Biochemist: The target is a DUF1844 domain-containing protein from a hydrothermal vent metagenome.

Target sequence: MSTEKTEDTEDLLKDSGSARGVNLGADEGSVDDTLPAPEFTTFIYSLSTTALMQMGEIDNPETNKKDKNYQLAKHTIDLLDMLKEKTKNNLTEEESKLMEGVLYDLRTCYCKIVG

Starting minibinder: PSRRVLRAIDRLASAKNKREMRRELLKFARTARENGELDEKFEQPMIDVMLEKADDFLSKSKADRKKIARKYLRHLAPN

Predicted starting complex, target first:
């Protein structure tokens, strides 16, 4: 379990939680009566997933080709960075390491693709 | 691009091994920091990516290495 954050997927998903299933349980059009309570880490992973989709790293059979947008991906990365700054000194050590790891992985992915 | 950036591109493209690539990348980052040009958030990710791909980089022609170096150094110091 020491390598739960397996970068070989490089889609920035953890092995232990996010990769095991849809913890959120909600698609946009199929949500019924309750949404899960918001959690900080779930929100961060949602933004991370968004950045990866914008870079074309996560395949969605319904994604048309006009949605790959590297400038928008950079913007999403900058949003995550802004969140890291606004939450500075208000995160647990685990949450802080998550923010740092997510940003590193996203920036690394960005550099590999647009570089 | 500035003359410092052009010289850095040439030096990085002329590196003979991974150790020289690391030296040139760190030197460029240090100078860019001193000039207020460094995107510090991309410093470590870019250096890591470049060095991860060092064997591939070193296998390319000098002209191809210059193209790659220019793209990567732009992430470190985007102007």
């Amino acid at each position: 379990m020491s390598t739960e954050k397996t970068e070989d997927t490089e889609d920035l998903l953890k092995d232990s939680g996010s990769a095991r299933g849809v913890n959120l349980g909600a698609d946009e059009g199929s949500v019924d009566d309750t949404l899960p309570a918001p959690e900080f880490t779930t929100f961060i992973y949602s933004l991370s997933t968004t950045a990866l989709m914008q870079m074309g790293e996560i395949d969605n059979p319904e994604t048309n080709k006009k949605d790959k947008n590297y400038q928008l991906a950079k913007h999403t990365i900058d949003l995550l960075d802004m969140l890291k700054e606004k939450t500075k000194n208000n995160l647990t050590e685990e949450e802080s390491k998550l923010m740092e790891g997510v940003l590193y992985d996203l920036r690394t992915c960005y550099c590999k693709i647009v570089g | 691009p500035s003359r410092r950036v052009l010289r850095a591109i040439d030096r990085l493209a002329s590196a003979k091994n991974k150790r020289e690539m690391r030296r040139e990348l760190l030197k460029f980052a240090r100078t860019a920091r001193e000039n207020g040009e460094l995107d510090e958030k991309f410093e470590q990710p870019m250096i890591d990516v470049m060095l991860e791909k060092a064997d591939d980089f070193l296998s390319k022609s000098k002209a191809d290495r210059k193209k790659i170096a220019r793209k990567y150094l732009r992430h470190l110091a985007p102007n």

Every structure here, and every verdict on whether a mutation strengthens, weakens or maintains binding, is computed rather than measured.

The first round makes F42Q and K71H in the binder. F42 lies against target K74, R107, Y110 and C111, and K71 against target G115. What happens?

Structural biologist: The pair is predicted to be severely damaging, and no reliable bound structure emerges. Losing the aromatic ring may empty that patch, but either mutation could be responsible.

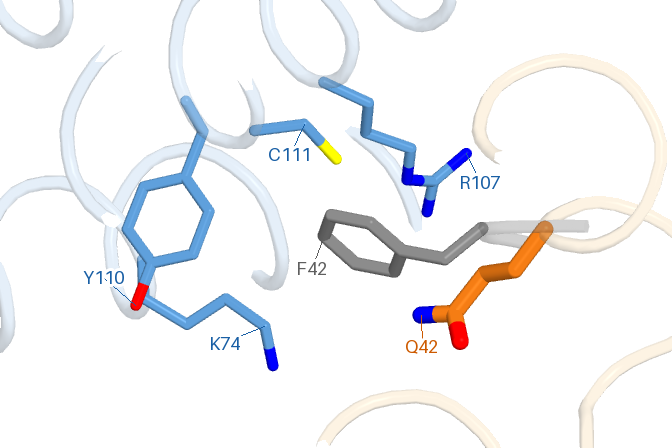
F42Q laid onto the earlier design's pose near target K74, R107, Y110 and C111, with the old side chain gray, the new one orange and target residues blue. In every panel, a dashed line is a polar contact in that particular model; the text counts only contacts that most of the models share.

Biochemist: Binder K41 forms a salt bridge with target D81 and touches the like-charged target R107. What about K41F?

Structural biologist: It is expected to reduce affinity sharply. The binder cannot be placed with confidence, probably because phenylalanine offers no charge to pair with D81.

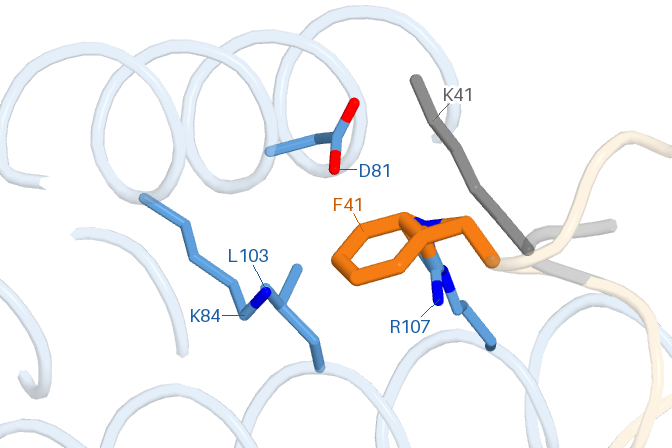
K41F with target D81, K84, L103 and R107.

Biochemist: Next come R4E, at a position with no stable target contact, and F42W, on the patch of target K74, R107, Y110 and C111.

Structural biologist: The predicted effect is positive, so both enter the working design. W42 keeps those contacts and also reaches target I77. The larger ring plausibly covers the patch better, though R4E could contribute.

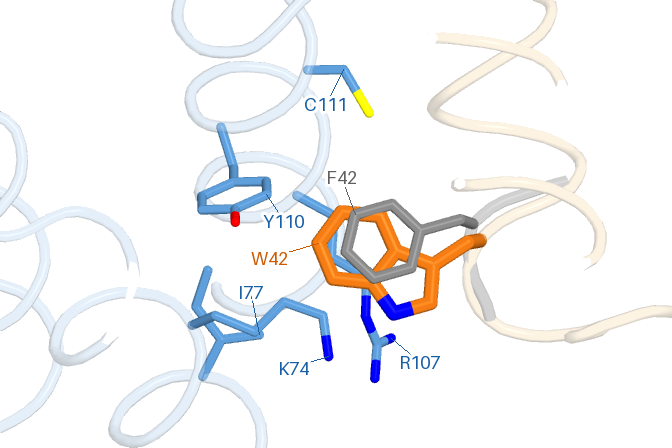
F42W with target K74, I77, R107, Y110 and C111.

Biochemist: Binder V49, on the third helix, now rests on target T108, C111 and K112. How does V49M fare?

Structural biologist: It is predicted to be highly deleterious, leaving no dependable pose. The longer methionine may not fit where compact valine sits close to the target helix.

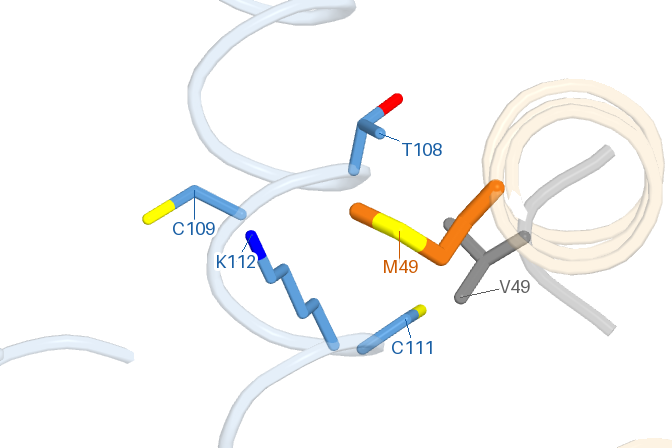
V49M with target T108, C109, C111 and K112.

Biochemist: And M46Y, where the methionine only grazes target C111?

Structural biologist: That is predicted to be neutral, and the working design keeps M46. Tyrosine sits more fully against C111, while binder K41 loses contact with target R107. This position seems to have room for a ring without profiting from it.

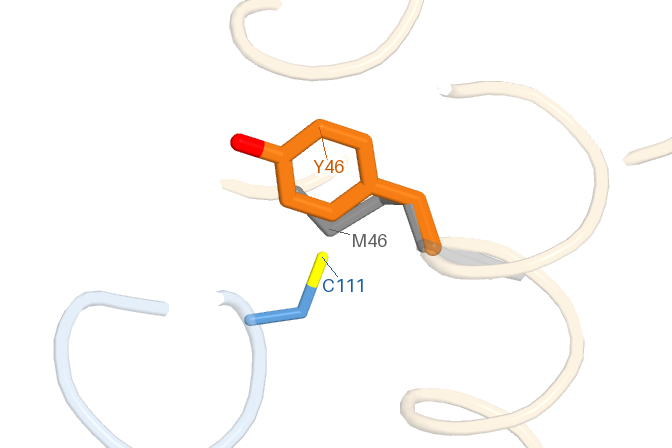
M46Y with target C111.

Biochemist: What does K41Y do to the lysine's site between target D81 and R107?

Structural biologist: The predicted effect is strongly negative, with no convincing complex. Tyrosine adds a hydroxyl to the ring tried earlier, but that apparently cannot substitute for a positive charge.

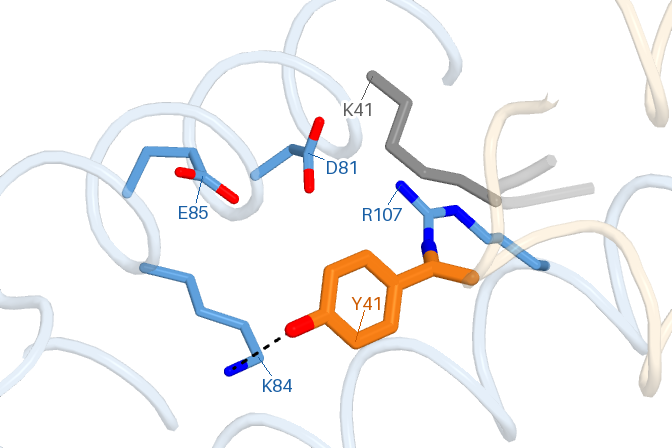
K41Y with target D81, K84, E85 and R107.

Biochemist: The next round is V49L, again facing target T108, C111 and K112.

Structural biologist: It is expected to reduce affinity greatly, and the binding mode becomes uncertain. Leucine is just one carbon larger, but it branches farther from the backbone. Shape seems to matter here beyond simple hydrophobicity.

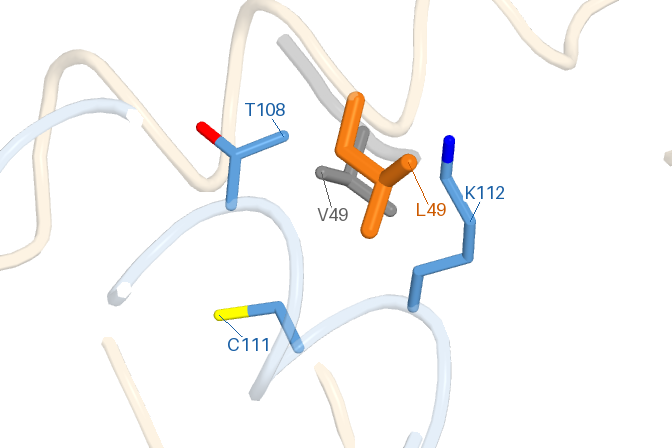
V49L with target T108, C111 and K112.

Biochemist: What about K41H with V49W, changing both the partner of target D81 and the valine on target T108, C111 and K112?

Structural biologist: Together they are predicted to be very damaging, and no trustworthy pose remains. Histidine is short and mostly uncharged, and tryptophan is far bulkier than valine, so both are plausible culprits.

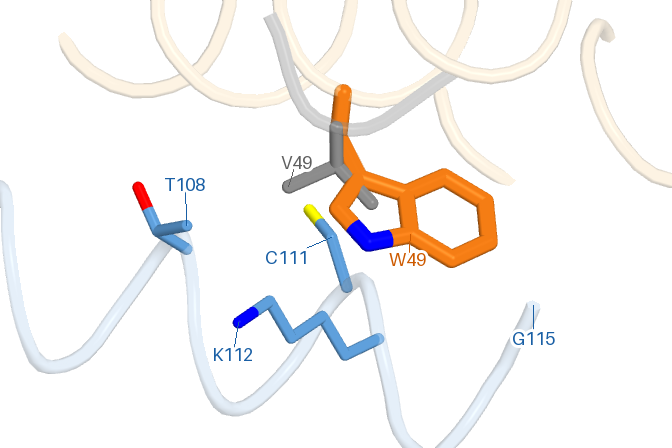
V49W with target T108, C111, K112 and G115.

Biochemist: Now W42Q and D48F. The tryptophan covers target K74, I77, R107, Y110 and C111, and the aspartate hydrogen-bonds to target Y104.

Structural biologist: This is predicted to be strongly deleterious, with the binder's placement unresolved. Glutamine lacks the broad ring and phenylalanine cannot make that hydrogen bond, though their shares of the loss cannot be separated.

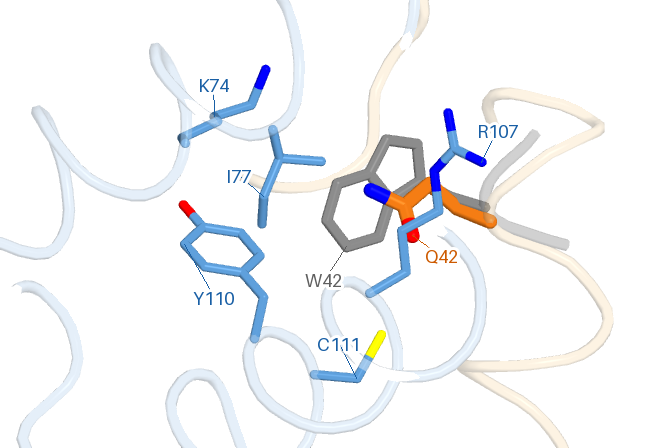
W42Q with target K74, I77, R107, Y110 and C111.

Biochemist: Binder P45 nestles among target Y104, R107 and T108. What follows from P45D?

Structural biologist: The predicted effect is negative. D45 forms a salt bridge with R107, binder D39 gains one with target K74, and binder W42 hydrogen-bonds to target D78. However, position 45 leaves Y104 and T108, binder D48 loses its bond to Y104, and binder K41 parts from R107. The new polar pairs apparently do not repay the lost fit around Y104.

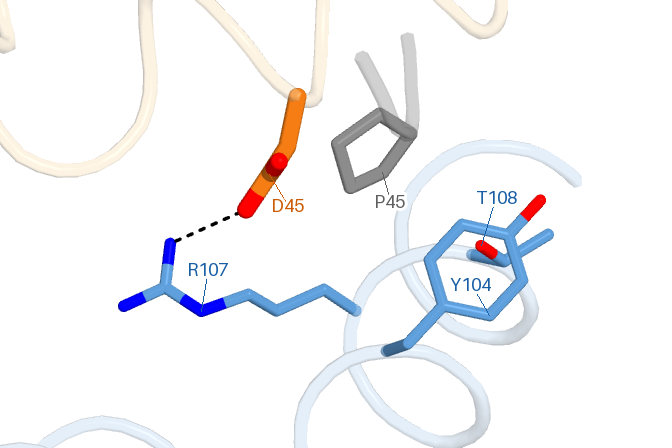
P45D with target Y104, R107 and T108.

Biochemist: Suppose that proline changes through P45A, alongside V49I at target T108, C111 and K112?

Structural biologist: The combination is expected to reduce affinity. A45 holds target R107 and T108 but loses Y104, I49 keeps valine's contacts, and binder W42 gains a hydrogen bond to target D78. The missing Y104 contact may be the cost, though neither mutation is isolated. A pose survives with isoleucine, perhaps because it branches at the beta carbon as valine does.

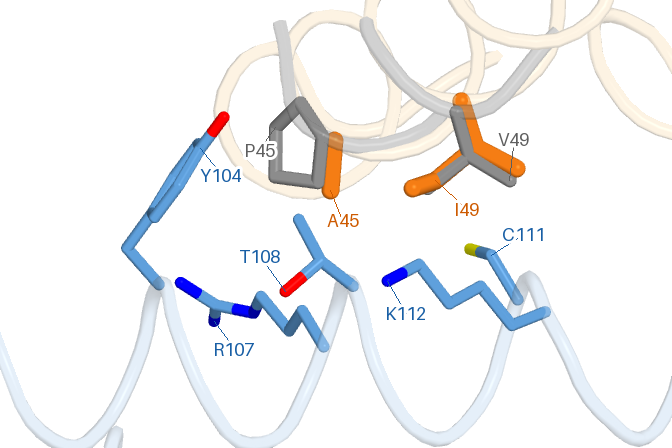
P45A and V49I with target Y104, R107, T108, C111 and K112.

Biochemist: Then W42A with M46V: the ring on the patch around target Y110, and the methionine brushing target C111.

Structural biologist: They are predicted to be damaging. A42 only skims target R107, while V46 settles on C111. Binder Y72 shifts from target G115 to C111, and binder K71 and H75 hydrogen-bond to the backbone of target K112 and V114, respectively. Those adjustments may partly cushion the loss of the ring.

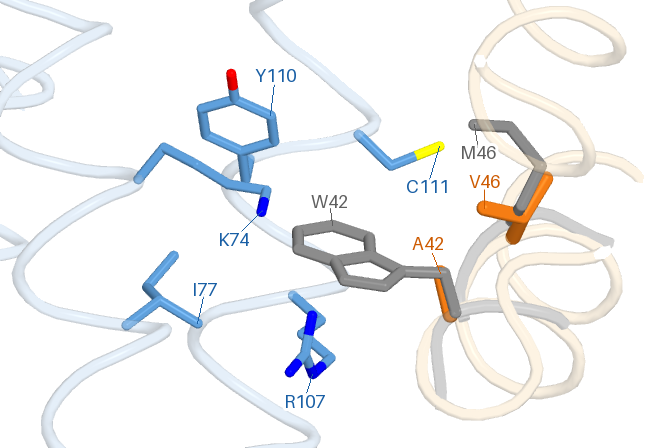
W42A and M46V with target K74, I77, R107, Y110 and C111.

Biochemist: What about V49L with Y72G? The valine meets target T108, C111 and K112, while the tyrosine hydrogen-bonds to the C111 backbone and touches target G115.

Structural biologist: The predicted effect is large and negative, without a credible bound arrangement. V49L does that alone, so this round says little about Y72G, although glycine removes the side chain and tends to weaken helices.

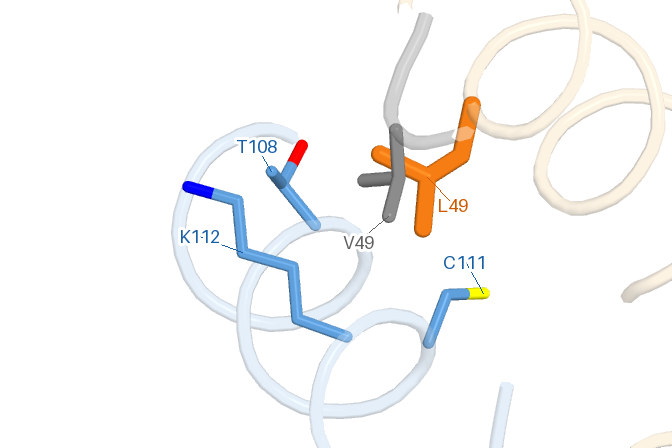
V49L with target T108, C111 and K112.

Biochemist: In the working design, K71 on the fourth helix makes only glancing contact with target V114. What does K71L do?

Structural biologist: It is predicted to be severely deleterious, and the complex is no longer well defined. So faint a contact does not explain this. Possibly a positive, hydrogen-bonding side chain matters near the end of the target chain.

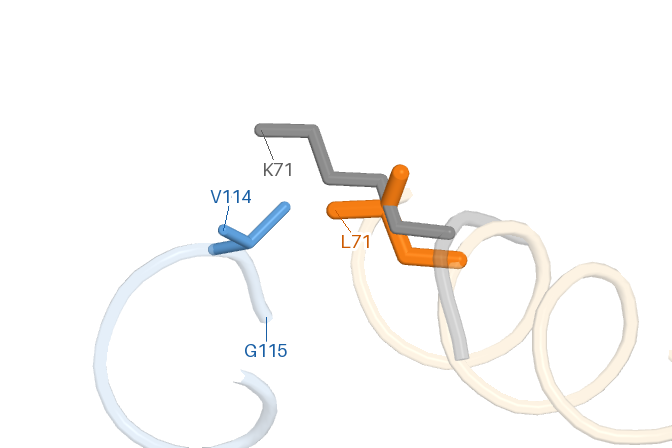
K71L laid onto the earlier design's pose, with target V114 and G115.

Biochemist: Next, D48E alters the hydrogen-bond partner of target Y104, and V49L the residue against target T108, C111 and K112.

Structural biologist: These are expected to reduce affinity steeply, again with no reliable pose. Leucine could account for it all, so I can only say that glutamate does not rescue it.

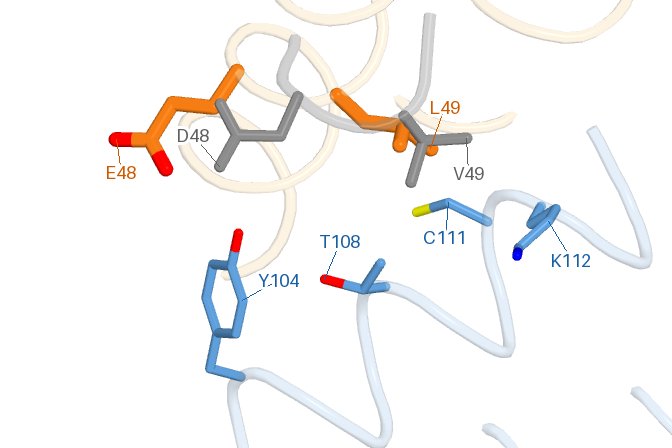
V49L and D48E with target Y104, T108, C111 and K112.

Biochemist: How about R30K and K41R? Binder R30 has no lasting target contact, and K41 pairs with target D81 beside target R107.

Structural biologist: This round is predicted to be advantageous, and both mutations join the working design. R41 keeps the salt bridge and still neighbors R107, while binder Y72 loses its contact with target G115. Arginine's guanidinium may engage D81 better, but the contacts show no clear gain and R30K may play a part.

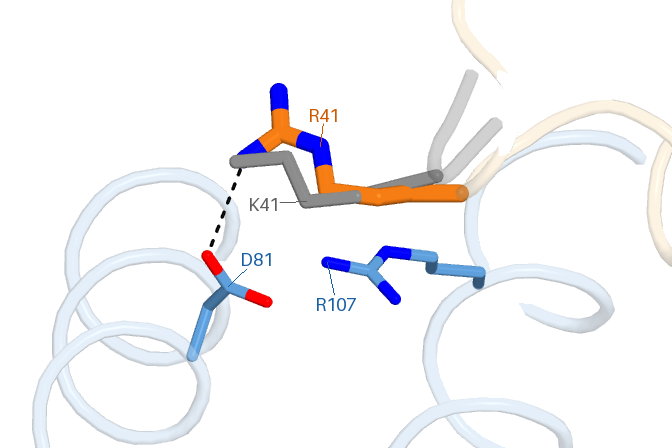
K41R with target D81 and R107.

Biochemist: Now W42L and Q44E. W42 currently lies on target K74, R107, Y110 and C111, and Q44 just reaches target Y104.

Structural biologist: They are predicted to be highly damaging, leaving the binder without a settled position. Leucine probably cannot reproduce the flat ring's coverage. Since even alanine retains a pose when paired with M46V, size alone is unlikely to explain it, and the new charge at 44 may matter.

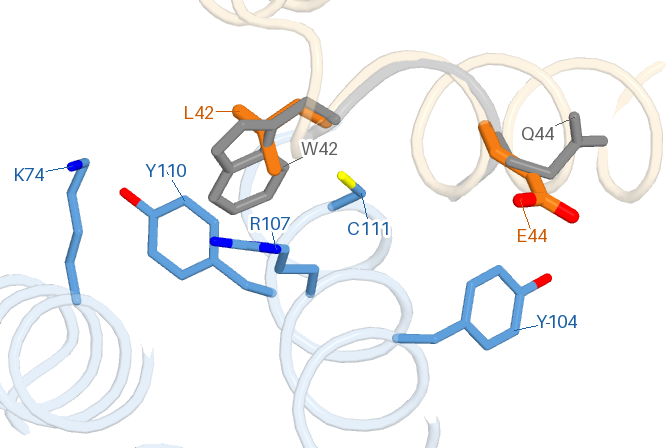
W42L and Q44E with target K74, Y104, R107, Y110 and C111.

Biochemist: And K71R, with the lysine now lying against target G115?

Structural biologist: It is expected to enhance affinity greatly and is carried into the working design. R71 hydrogen-bonds to the backbone of target V114 and G115 and leans on V114. Binder W42 regains target I77, binder Y72 regains G115, and binder H75 moves from target Y110 to V114. Arginine's reach and multiple hydrogen-bond donors likely secure the end of the target chain.

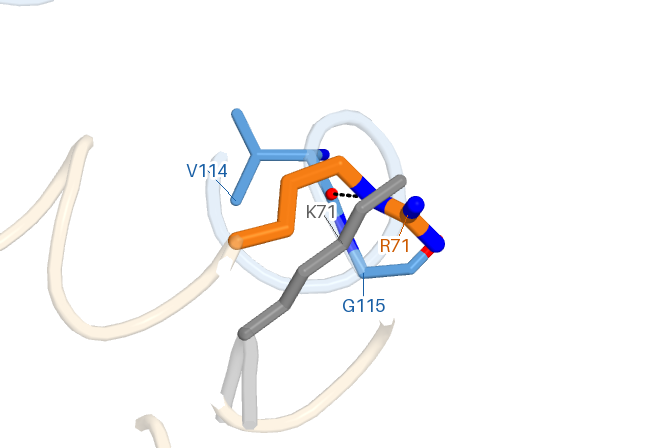
K71R with target V114 and G115.

Biochemist: What about P45Y with Y72H? The proline contacts target Y104, R107 and T108. The tyrosine touches target C111, V114 and G115 and hydrogen-bonds to the C111 backbone.

Structural biologist: The predicted effect is strongly negative, and no pose can be trusted. A ring at 45 may crowd the target helix, and histidine at 72 may fall short of the backbone. Either could be the cause.

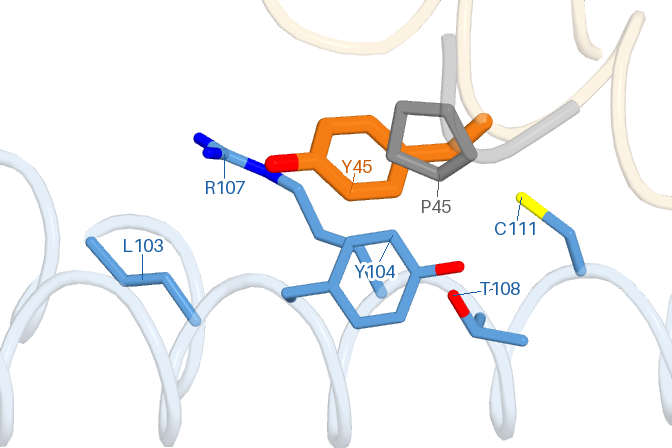
P45Y with target L103, Y104, R107, T108 and C111.

Biochemist: Which design comes out best overall?

Structural biologist: The one carrying R4E, R30K, K41R, F42W and K71R, which is predicted to bind far better than the start.

Final sequence: PSREVLRAIDRLASAKNKREMRRELLKFAKTARENGELDERWEQPMIDVMLEKADDFLSKSKADRKKIARRYLRHLAPN

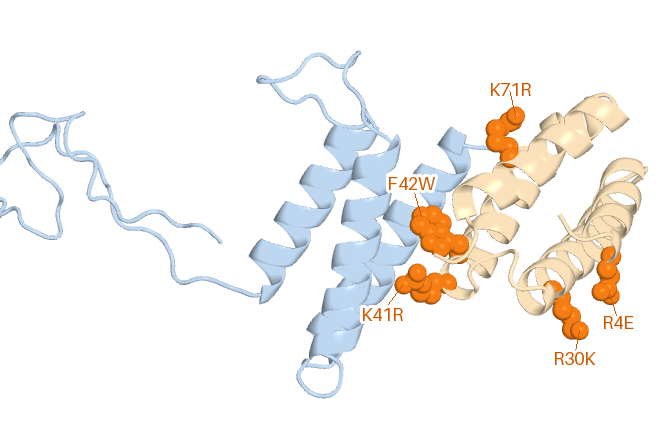
The whole final complex, with the target pale blue, the binder pale orange and side chains that differ from the start as orange spheres.

Biochemist: So what does this target want from a binder?

Structural biologist: The predictions favor an interface built on the binder's third and fourth helices. On the third, they favor a positive side chain at 41 for target D81 and a broad aromatic at 42 for the patch around target I77 and Y110. Arginine and tryptophan do best, though each arrives with a second mutation. Compact residues suit the close approach to the target helix: proline at 45 and valine at 49. Binder D48 hydrogen-bonds to target Y104 and binder E52 pairs with target K112, but neither is tested alone.

On the fourth helix, the clearest predicted gain is arginine at 71, bonding to the backbone of target V114 and G115, with binder Y72 alongside bonding to that of target C111.

The predictions argue against aromatics at 41, aspartate at 45, leucine or methionine at 49, and leucine at 71, and every round that removes the ring at 42 fares worse. They also favor preserving the close fit over adding a salt bridge that disturbs it.